# Designing an antibody against the DUF2384 domain-containing protein of Dyella solisilvae

Target sequence: MPHQNEFPSTDFARKARSPMADLDRVILAASEVALDRRKVMEWLEEPLAAFRGKTPLQLVAEGQADDLLAYIASVESGFVG

Starting antibody Fv, numbered sequentially along each chain: VH: QVQLVQSGAEVKKPGSSVKVSCKASGGTINDYKISWVRQAPGQGLEWMGWIVAILDLTNYAQKFQGRVIITADESSNTAYMELNSLKSEDTAVYYCAKGKLKYRGGVISLRFSDLDIWGQGTMVTVSS VL: DIVLTQTPLSLPVSLGDQASISCRSSQSLLYDPEIKPVHWYLQKPGQSPKLLIYKASNRASGVPDRFSGSGSGTDFTLKISRVEAEDLGVYFCSQDVLGLVITFGAGTKLELK

In silico complex, binder last:
């Protein structure tokens, strides 16, 4: 993982992260599971039980995109039906 | 009728911090998505971030991450924007502005940030 | 990040003229094909910005019907059919991305010749 081999503090890496980049990463990951872009857009505002009813869009806004990406990877077949 | 009233002008030294308040009247802050937007003299508008107070949820523009803190206090019906480590380039009028929260499927929707009501602006001058 | 390019930056007019202001996004704004997340504001001299048009074509409350908005994809337009003195000021377009991020254009100053 080339981005994991940085020596700068994790605080700097988090501060440099863009909400747009996080959103793009989540949309890309969800799109690989679901072939319908409209379903991905609808899913972005569906509450997730795994995250206490928070939506994917709320999780991105909170800076939790990495956790959401891990979730997407773990539930591939059930994602965005 | 909803109004947003901001705190008064401030003069600051480089390296200090400023905290601007935005008090809502004619409505409750829990119904709004409050954005902070600044305008340097003779320049355009620059979005800094927003808060959805009822969700305790903030989002910041990447340029301001690590320097800006946006908060809200329901009991005083007031939102705040604090900008740290001030530089001369931070000299600007700072506006708060609101968008209406909508529900979709029983959940608050974050979509759309059209800003229908703006505060009067707070001039912050950063000089040596 | 998305860049919004407004043209022209300065638009000199005579009262009664038609005026047209363009806002072009560096990337498509169609994450949802039914959503046009471009909004227009007018900032008159010495005042806060005021919302004119939301979601590309909807007039905000109290906005005269001489203002109209249109567009899709990356290209959006604000038109004023007959410019009045109260319309002078700086016009900004903005784009939001699913409500997460807001970007503003640089502004178009509508001014008398």
């Amino acid at each position: 993982m080339p981005h994991q081999n940085e020596f700068p503090s994790t605080d700097f890496a988090r501060k440099a992260r863009s909400p747009m980049a996080d959103l793009d990463r989540v949309i890309l990951a969800a799109s690989e599971v679901a072939l319908d872009r409209r379903k991905v857009m609808e899913w972005l505002e569906e509450p997730l039980a795994a995250f206490r009813g928070k939506t994917p869009l709320q999780l991105v806004a909170e800076g939790q995109a990495d956790d959401l990406l891990a979730y997407i990877a773990s539930v591939e077949s059930g994602f965005v039906g | 009728q909803v109004q947003l009233v901001q705190s008064g002008a401030e003069v600051k030294k480089p390296g200090s911090s400023v905290k601007v308040s935005c008090k809502a009247s004619g409505g409750t802050i829990n119904d709004y998505k409050i954005s902070w937007v600044r305008q340097a003299p003779g320049q355009g508008l620059e979005w800094m971030g927003w808060i959805v107070a009822i969700l305790d949820l903030t989002n910041y523009a990447q340029k301001f991450q690590g320097r800006v803190i946006i908060t809200a206090d329901e009991s005083s019906n007031t939102a705040y924007m604090e900008l740290n480590s001030l530089k001369s380039e931070d000299t600007a009028v700072y506006y708060c502005a609101k968008g209406k929260l909508k529900y979709r499927g029983g959940v608050i929707s974050l979509r759309f940030s059209d800003l229908d009501i703006w505060g009067q602006g707070t001039m912050v001058t950063v000089s040596s | 990040d998305i860049v919004l390019t407004q043209t022209p930056l300065s638009l000199p007019v005579s009262l009664g003229d038609q005026a047209s202001i363009s806002c072009r996004s560096s990337q498509s704004l169609l994450y949802d094909p039914e959503i046009k997340p471009v909004h227009w504001y007018l900032q008159k001299p010495g005042q806060s910005p005021k919302l004119l048009i939301y979601k590309a074509s909807n007039r905000a409350s109290g906005v005269p019907d001489r203002f109209s908005g249109s567009g899709s994809g990356t290209d959006f337009t604000l038109k004023i059919s007959r410019v009045e003195a109260e319309d002078l000021g700086v016009y900004f377009c903005s784009q939001d991305v699913l409500g997460l991020v807001i970007t503003f254009g640089a502004g178009t100053k509508l001014e008398l010749k």

All structures and binding effects described here come from computer prediction, not laboratory measurement.

## Round 1

Problem: Would Y to E at light-chain position 31 make the binder better?

Solution: Probably, yes. In CDR-L1, Y31 hydrogen-bonds to target D24 and rests against I27 and M41. E31 only grazes R37, but light-chain I35 now meets target M41 and L100 meets P19. The gain may come from this resettling, or from placing an acid near an arginine. This becomes the running best.

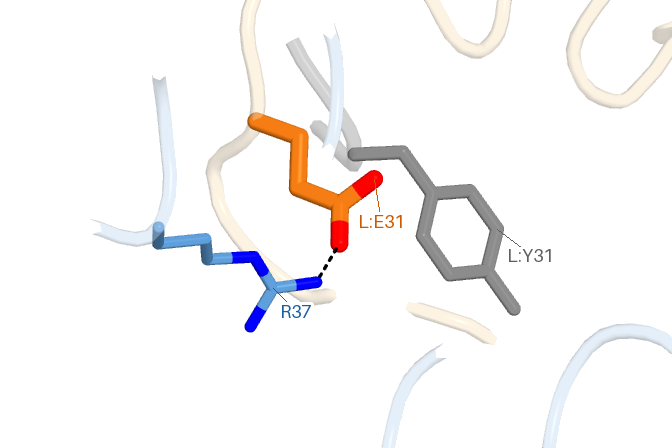
Light-chain Y to E at position 31 near target R37, with the old side chain gray (overlaid on the new pose), the new one orange and the target blue. Here and below, any dashes link polar atoms that lie close in one sampled model; the text follows the consensus of the predictions, so the two can differ.

## Round 2

Problem: Would the binder bind better or worse after T to D at heavy-chain position 58, S to N at heavy-chain 109 and V to K at light-chain 101?

Solution: Much worse, the prediction suggests, with no reliable bound structure. In the running best, T58 (CDR-H2) brushes target A61, S109 (CDR-H3) hydrogen-bonds to E45, and V101 (CDR-L3) lies against P19 and M20. Lysine may suit that nonpolar patch poorly, but the substitutions cannot be judged separately.

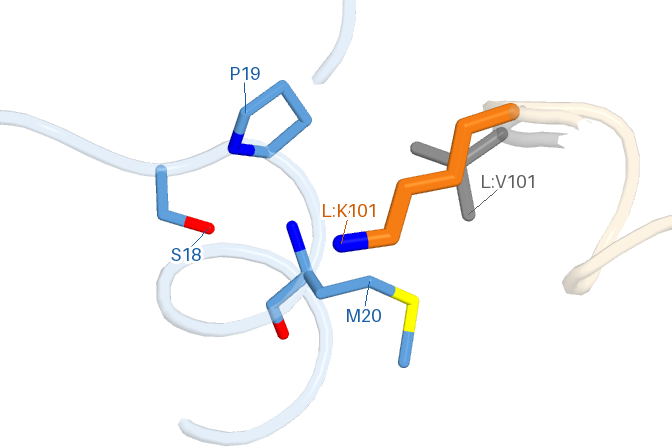
Light-chain V to K at position 101, overlaid on the earlier pose beside target S18, P19 and M20.

## Round 3

Problem: With G to A at heavy-chain position 99, E to Y at light-chain 31 and I to M at light-chain 35, is the binder stronger or weaker?

Solution: Weaker, as modelled. Position 99 in CDR-H3 makes no lasting contact either way. The restored Y31 leans on target R37 and R38, but M35 lacks the hold of I35 on M41, and light-chain L100 leaves target P19. Those losses may outweigh the tyrosine's contacts.

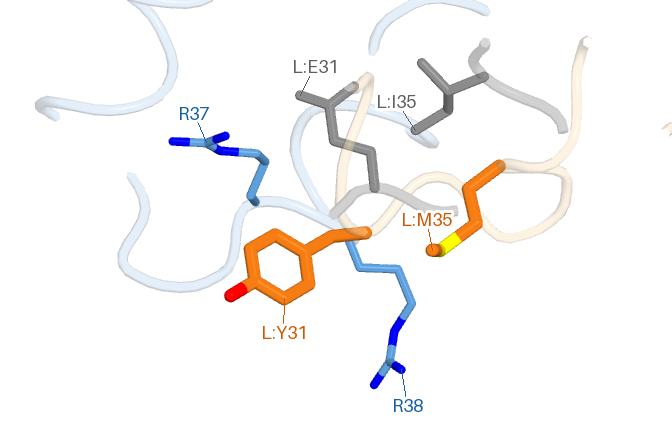
Light-chain E to Y at position 31 and I to M at 35 near target R37 and R38, with the old binder overlaid.

## Round 4

Problem: What is the expected binding outcome of I to Y at light-chain position 35?

Solution: Probably diminished binding. This CDR-L1 position keeps touching target M41, and light-chain L30 and L98 gain contact with target I27 and M41, respectively. However, heavy-chain W50 loses target A61, and light-chain L100 and V101 lose P19. The larger ring seems to shift the binder here.

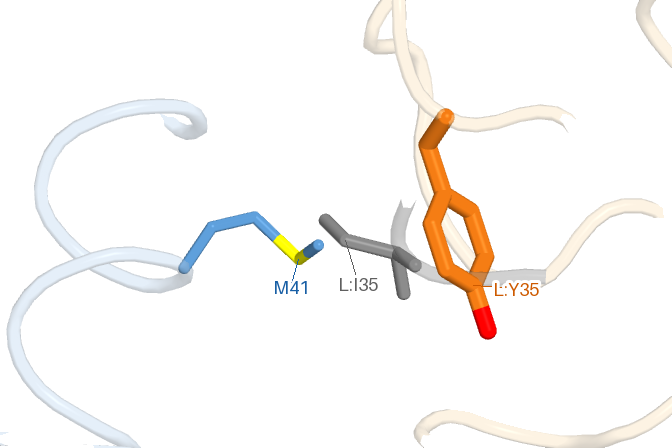
Light-chain I to Y at position 35 beside target M41, with the old binder overlaid.

## Round 5

Problem: Does the variant with light-chain E to Y at position 31, I to M at 35 and P to G at 37 lose affinity?

Solution: Yes, affinity is predicted to fall. Y31 reaches target I27 and forms a backbone hydrogen bond with R37, but M35 again gives up M41. Light-chain position 37, also in CDR-L1, has no stable contact before or after. Heavy-chain L57 and N59 lose target Q58 and A61, respectively, suggesting the disturbance spreads beyond the loop.

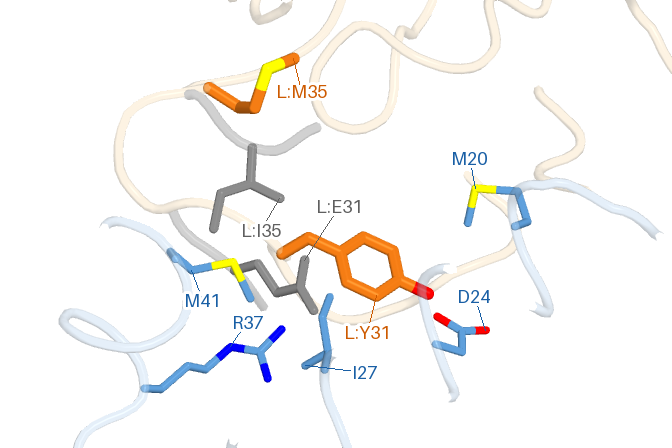
Light-chain E to Y at position 31 and I to M at 35 near target M20, D24, I27, R37 and M41, with the old binder overlaid.

## Round 6

Problem: Is the interaction likely to be reinforced by L to K at heavy-chain position 55, S to A at heavy-chain 109 and L to I at light-chain 98?

Solution: No, it is predicted to be severely undermined, and no dependable pose emerges. L55 (CDR-H2) only skims target Q58. Alanine cannot keep the side-chain hydrogen bond from position 109 to target E45, and isoleucine may fit target L23 and L57 less well than L98 (CDR-L3) does.

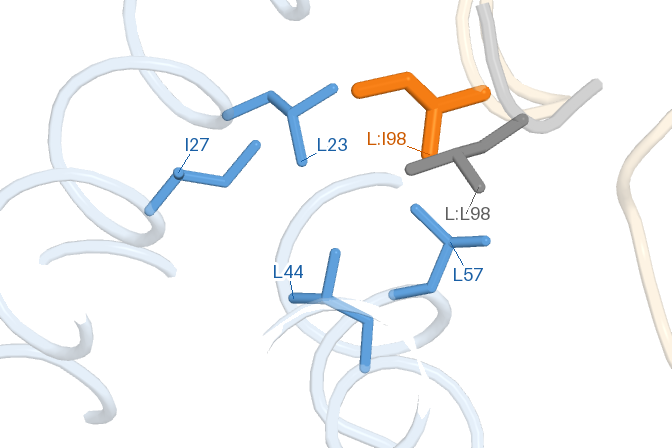
Light-chain L to I at position 98, overlaid on the earlier pose among target L23, I27, L44 and L57.

## Round 7

Problem: Would L to P at heavy-chain position 57 improve the binder?

Solution: Probably not; it looks far worse, with no trustworthy placement. This CDR-H2 leucine lies across target Q58, A61 and E62. Proline has less reach and constrains the backbone, either of which could spoil the fit.

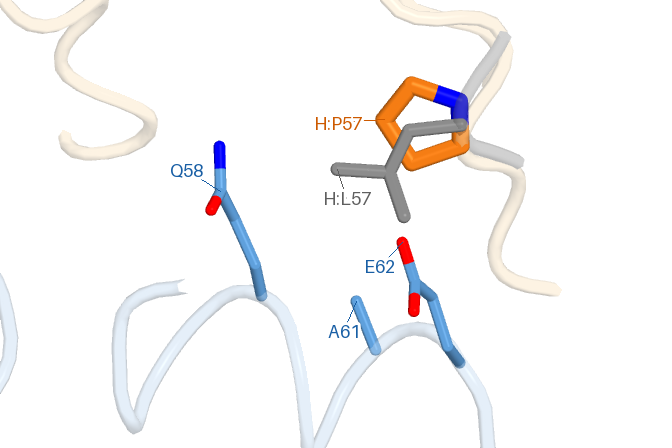
Heavy-chain L to P at position 57 beside target Q58, A61 and E62.

## Round 8

Problem: Is binding better or worse after N to L at heavy-chain position 59, S to D at heavy-chain 109 and L to I at light-chain 98?

Solution: Far worse, by prediction, and the pose becomes uncertain. In the running best, N59 (CDR-H2) touches target P19 and A61, while L98 meets L23 and L57. D109 would put an acid where serine bonds to target E45. Repulsion is plausible, though not isolated here.

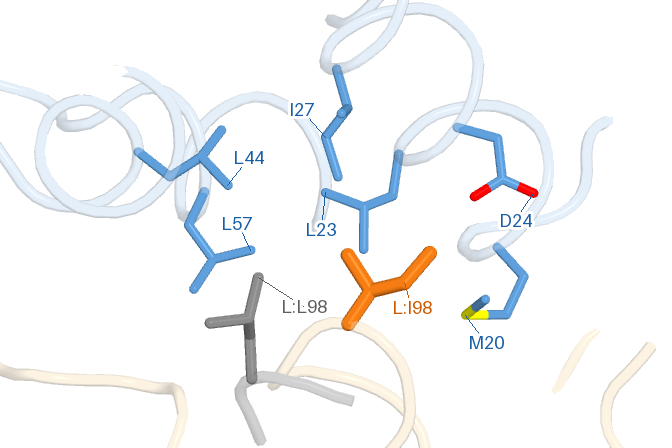
Light-chain L to I at position 98, overlaid on the earlier pose near target M20, L23, D24, I27, L44 and L57.

## Round 9

Problem: Would you call the binder stronger or weaker with L to N at heavy-chain position 57, R to S at heavy-chain 111 and L to R at light-chain 98?

Solution: Much weaker in the prediction, which finds no convincing complex. R111 (CDR-H3) forms a salt bridge with target E45 and a hydrogen bond to the M41 backbone, probably beyond serine's reach. Both replaced leucines also supply nonpolar contact, so the damage may be shared.

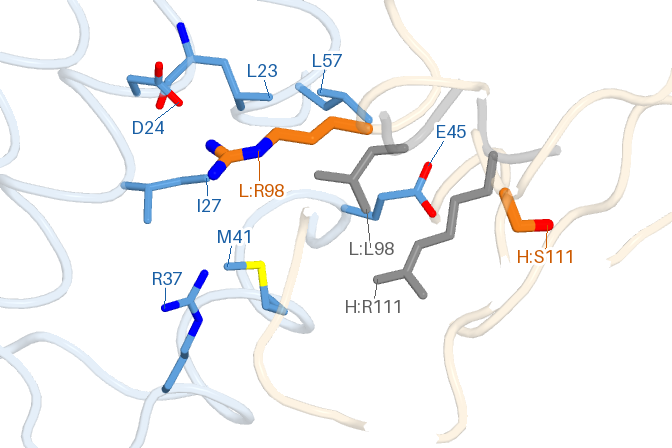
Light-chain L to R at position 98 and heavy-chain R to S at 111, overlaid on the earlier pose near target L23, M41, E45 and L57.

## Round 10

Problem: What binding outcome is expected from R to Y at heavy-chain position 111?

Solution: Probably greatly diminished binding, with no settled pose. Tyrosine is large but uncharged, so it cannot keep the salt bridge to target E45. Arginine's charge and its bond to the target M41 backbone appear to matter more than bulk.

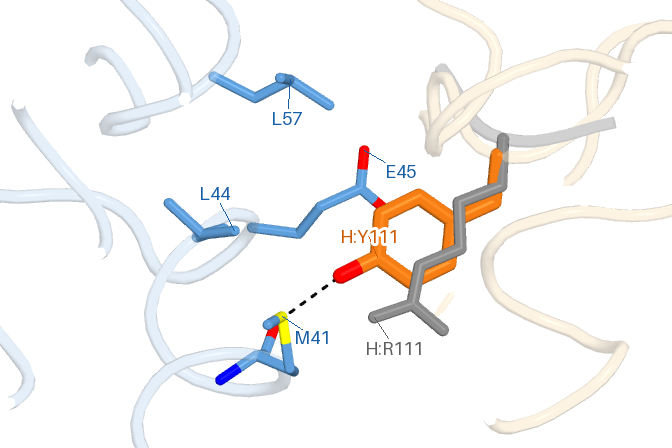
Heavy-chain R to Y at position 111 near target M41, L44, E45 and L57.

## Round 11

Problem: Is affinity lost with T to A at heavy-chain position 58, Y to K at heavy-chain 103 and L to E at light-chain 29?

Solution: No, it is predicted to rise. Position 29 in CDR-L1 goes from no regular contact to a salt bridge with target R37, and heavy-chain framework Q65 reaches target A16. Position 58 still just brushes target A61, and 103 (CDR-H3) stays unengaged. The charge pair is a plausible but unproven cause. All three substitutions enter the running best.

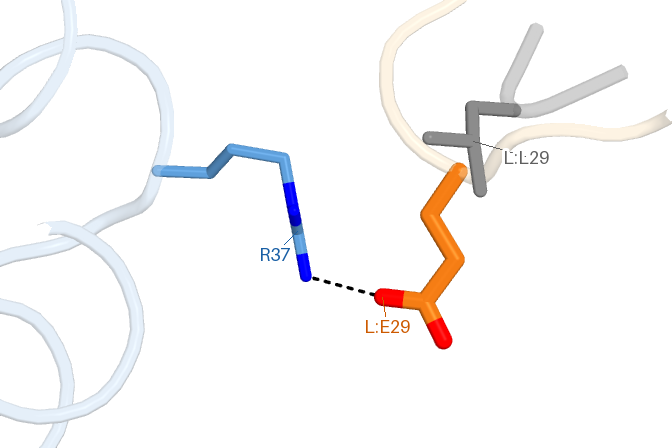
Light-chain L to E at position 29 beside target R37.

## Round 12

Problem: Is N to R at heavy-chain position 59 likely to reinforce the interaction?

Solution: No, the prediction is that it badly undermines it, leaving no credible pose. N59 fits against target P19 and A61. A long, charged arginine may be too much for that compact, nonpolar spot.

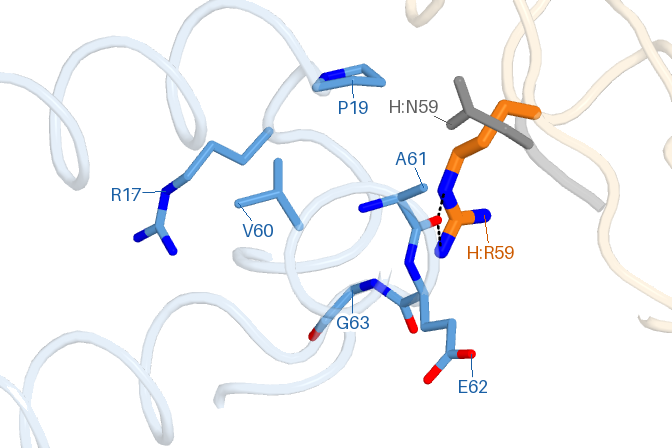
Heavy-chain N to R at position 59 near target R17, P19, V60, A61, E62 and G63.

## Round 13

Problem: Would R to N at heavy-chain position 104, I to T at heavy-chain 108 and I to V at light-chain 35 make a better binder?

Solution: Probably not; it looks much worse. In CDR-H3, N104 trades a salt bridge with target E45 for a glancing touch, and position 108 remains marginal. The shorter V35 loses target M41. Heavy-chain Q62 and Q65 also let go of target A16, and Q62 of S18. Several losses probably add up.

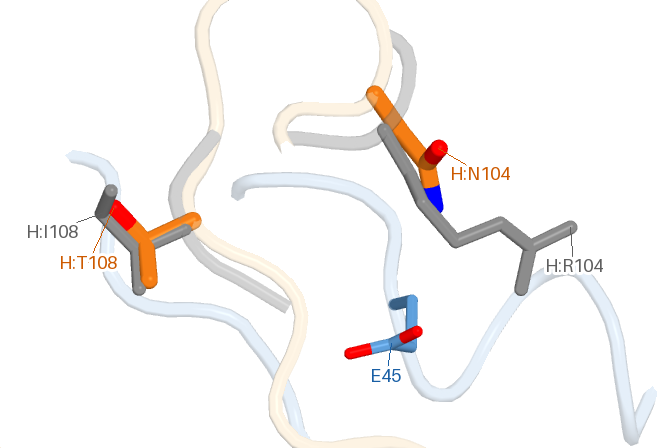
Heavy-chain I to T at position 108 and R to N at 104 near target E45.

## Round 14

Problem: Would the binder do better or worse after L to Y at heavy-chain position 110?

Solution: Far worse, as computed, with no well-defined pose. L110 (CDR-H3) nestles against target L57 and Q58 and makes a backbone hydrogen bond with E45. A bulky ring might displace that backbone.

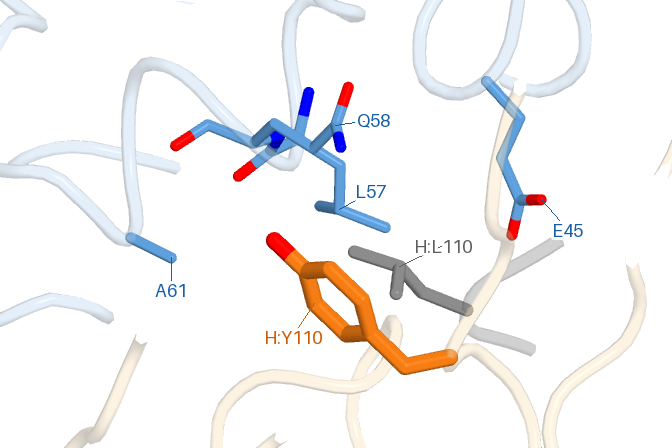
Heavy-chain L to Y at position 110 near target E45, L57, Q58 and A61.

## Round 15

Problem: Do heavy-chain L to E at position 57, R to L at 104 and S to G at 109 give a stronger or weaker binder?

Solution: A much weaker one is predicted, and it cannot be placed reliably. The side chains of R104 and S109, both bonded to target E45, are gone. E57 also brings negative charge to where leucine meets target A61 and E62. Any of these could contribute.

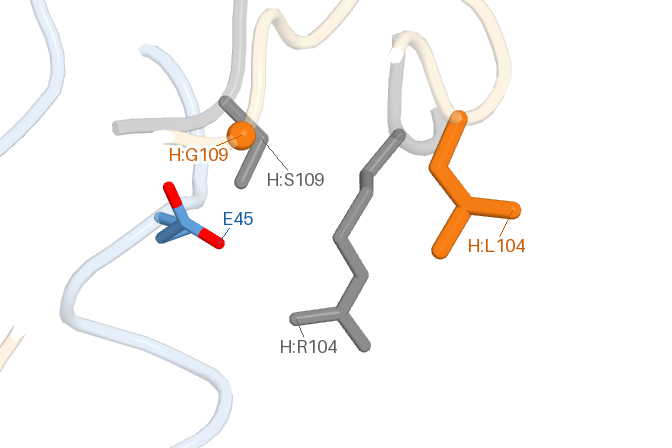
Heavy-chain R to L at position 104 and S to G at 109, overlaid on the earlier pose beside target E45.

## Round 16

Problem: What is expected from G to D at heavy-chain position 99, I to Y at light-chain 35 and K to M at light-chain 36?

Solution: Probably greatly improved binding. Y35 keeps target M41 and adds packing and a hydrogen bond with E42. Heavy-chain R104 and R111 gain salt bridges to target E42, and light-chain E34 gains one to R38, although heavy-chain L110 loses Q58. Positions 99 and 36 (CDR-L1) make no consistent contact before or after. Since Y35 alone fared worse in round 4, it may depend on these companions or on the round 11 substitutions. All three are kept.

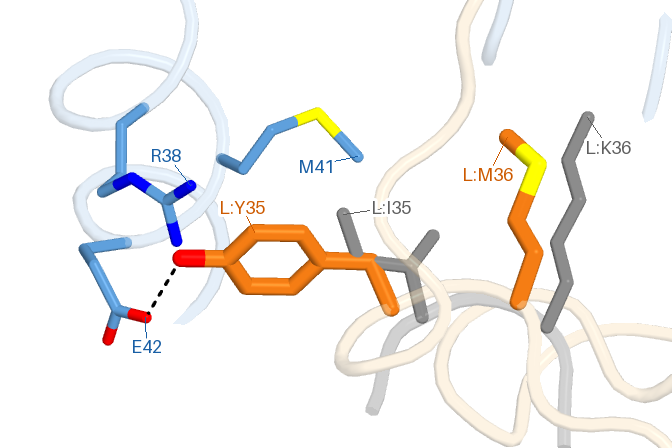
Light-chain I to Y at position 35 and K to M at 36 near target R38, M41 and E42.

## What this target wants

The best design overall combines rounds 1, 11 and 16, and is predicted to bind far better than the start: VH: QVQLVQSGAEVKKPGSSVKVSCKASGGTINDYKISWVRQAPGQGLEWMGWIVAILDLANYAQKFQGRVIITADESSNTAYMELNSLKSEDTAVYYCAKDKLKKRGGVISLRFSDLDIWGQGTMVTVSS VL: DIVLTQTPLSLPVSLGDQASISCRSSQSELEDPEYMPVHWYLQKPGQSPKLLIYKASNRASGVPDRFSGSGSGTDFTLKISRVEAEDLGVYFCSQDVLGLVITFGAGTKLELK

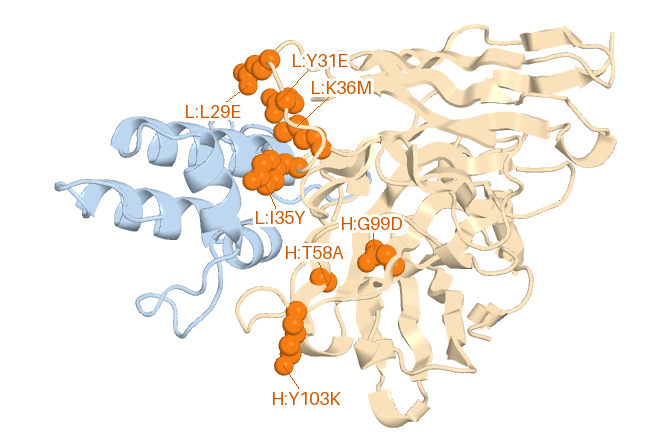
The final complex, with the target pale blue, the binder pale orange and side chains that differ from the start as orange spheres.

The predictions favor matched charges. Target E42 and E45 pair with heavy-chain R104 and R111, while S109 and the L110 backbone also bond to E45. Acidic CDR-L1 residues suit target R37 and R38: the final model pairs light-chain D32 and E34 with R38, though the E29 bridge to R37 is no longer evident.

They also favor close nonpolar packing. Light-chain V97, L98, L100 and V101 cover target P19, M20, L23 and L57, and heavy-chain W50, L57 and N59 surround target A61. Light-chain position 35 should hold target M41, with tyrosine preferred only in the final setting.

The clearest things to avoid, each tested alone, are heavy-chain proline at 57, arginine at 59 and tyrosine at 110 or 111. Every variant replacing heavy-chain R104 or S109, or light-chain L98, also fares much worse in the predictions, but always alongside other substitutions.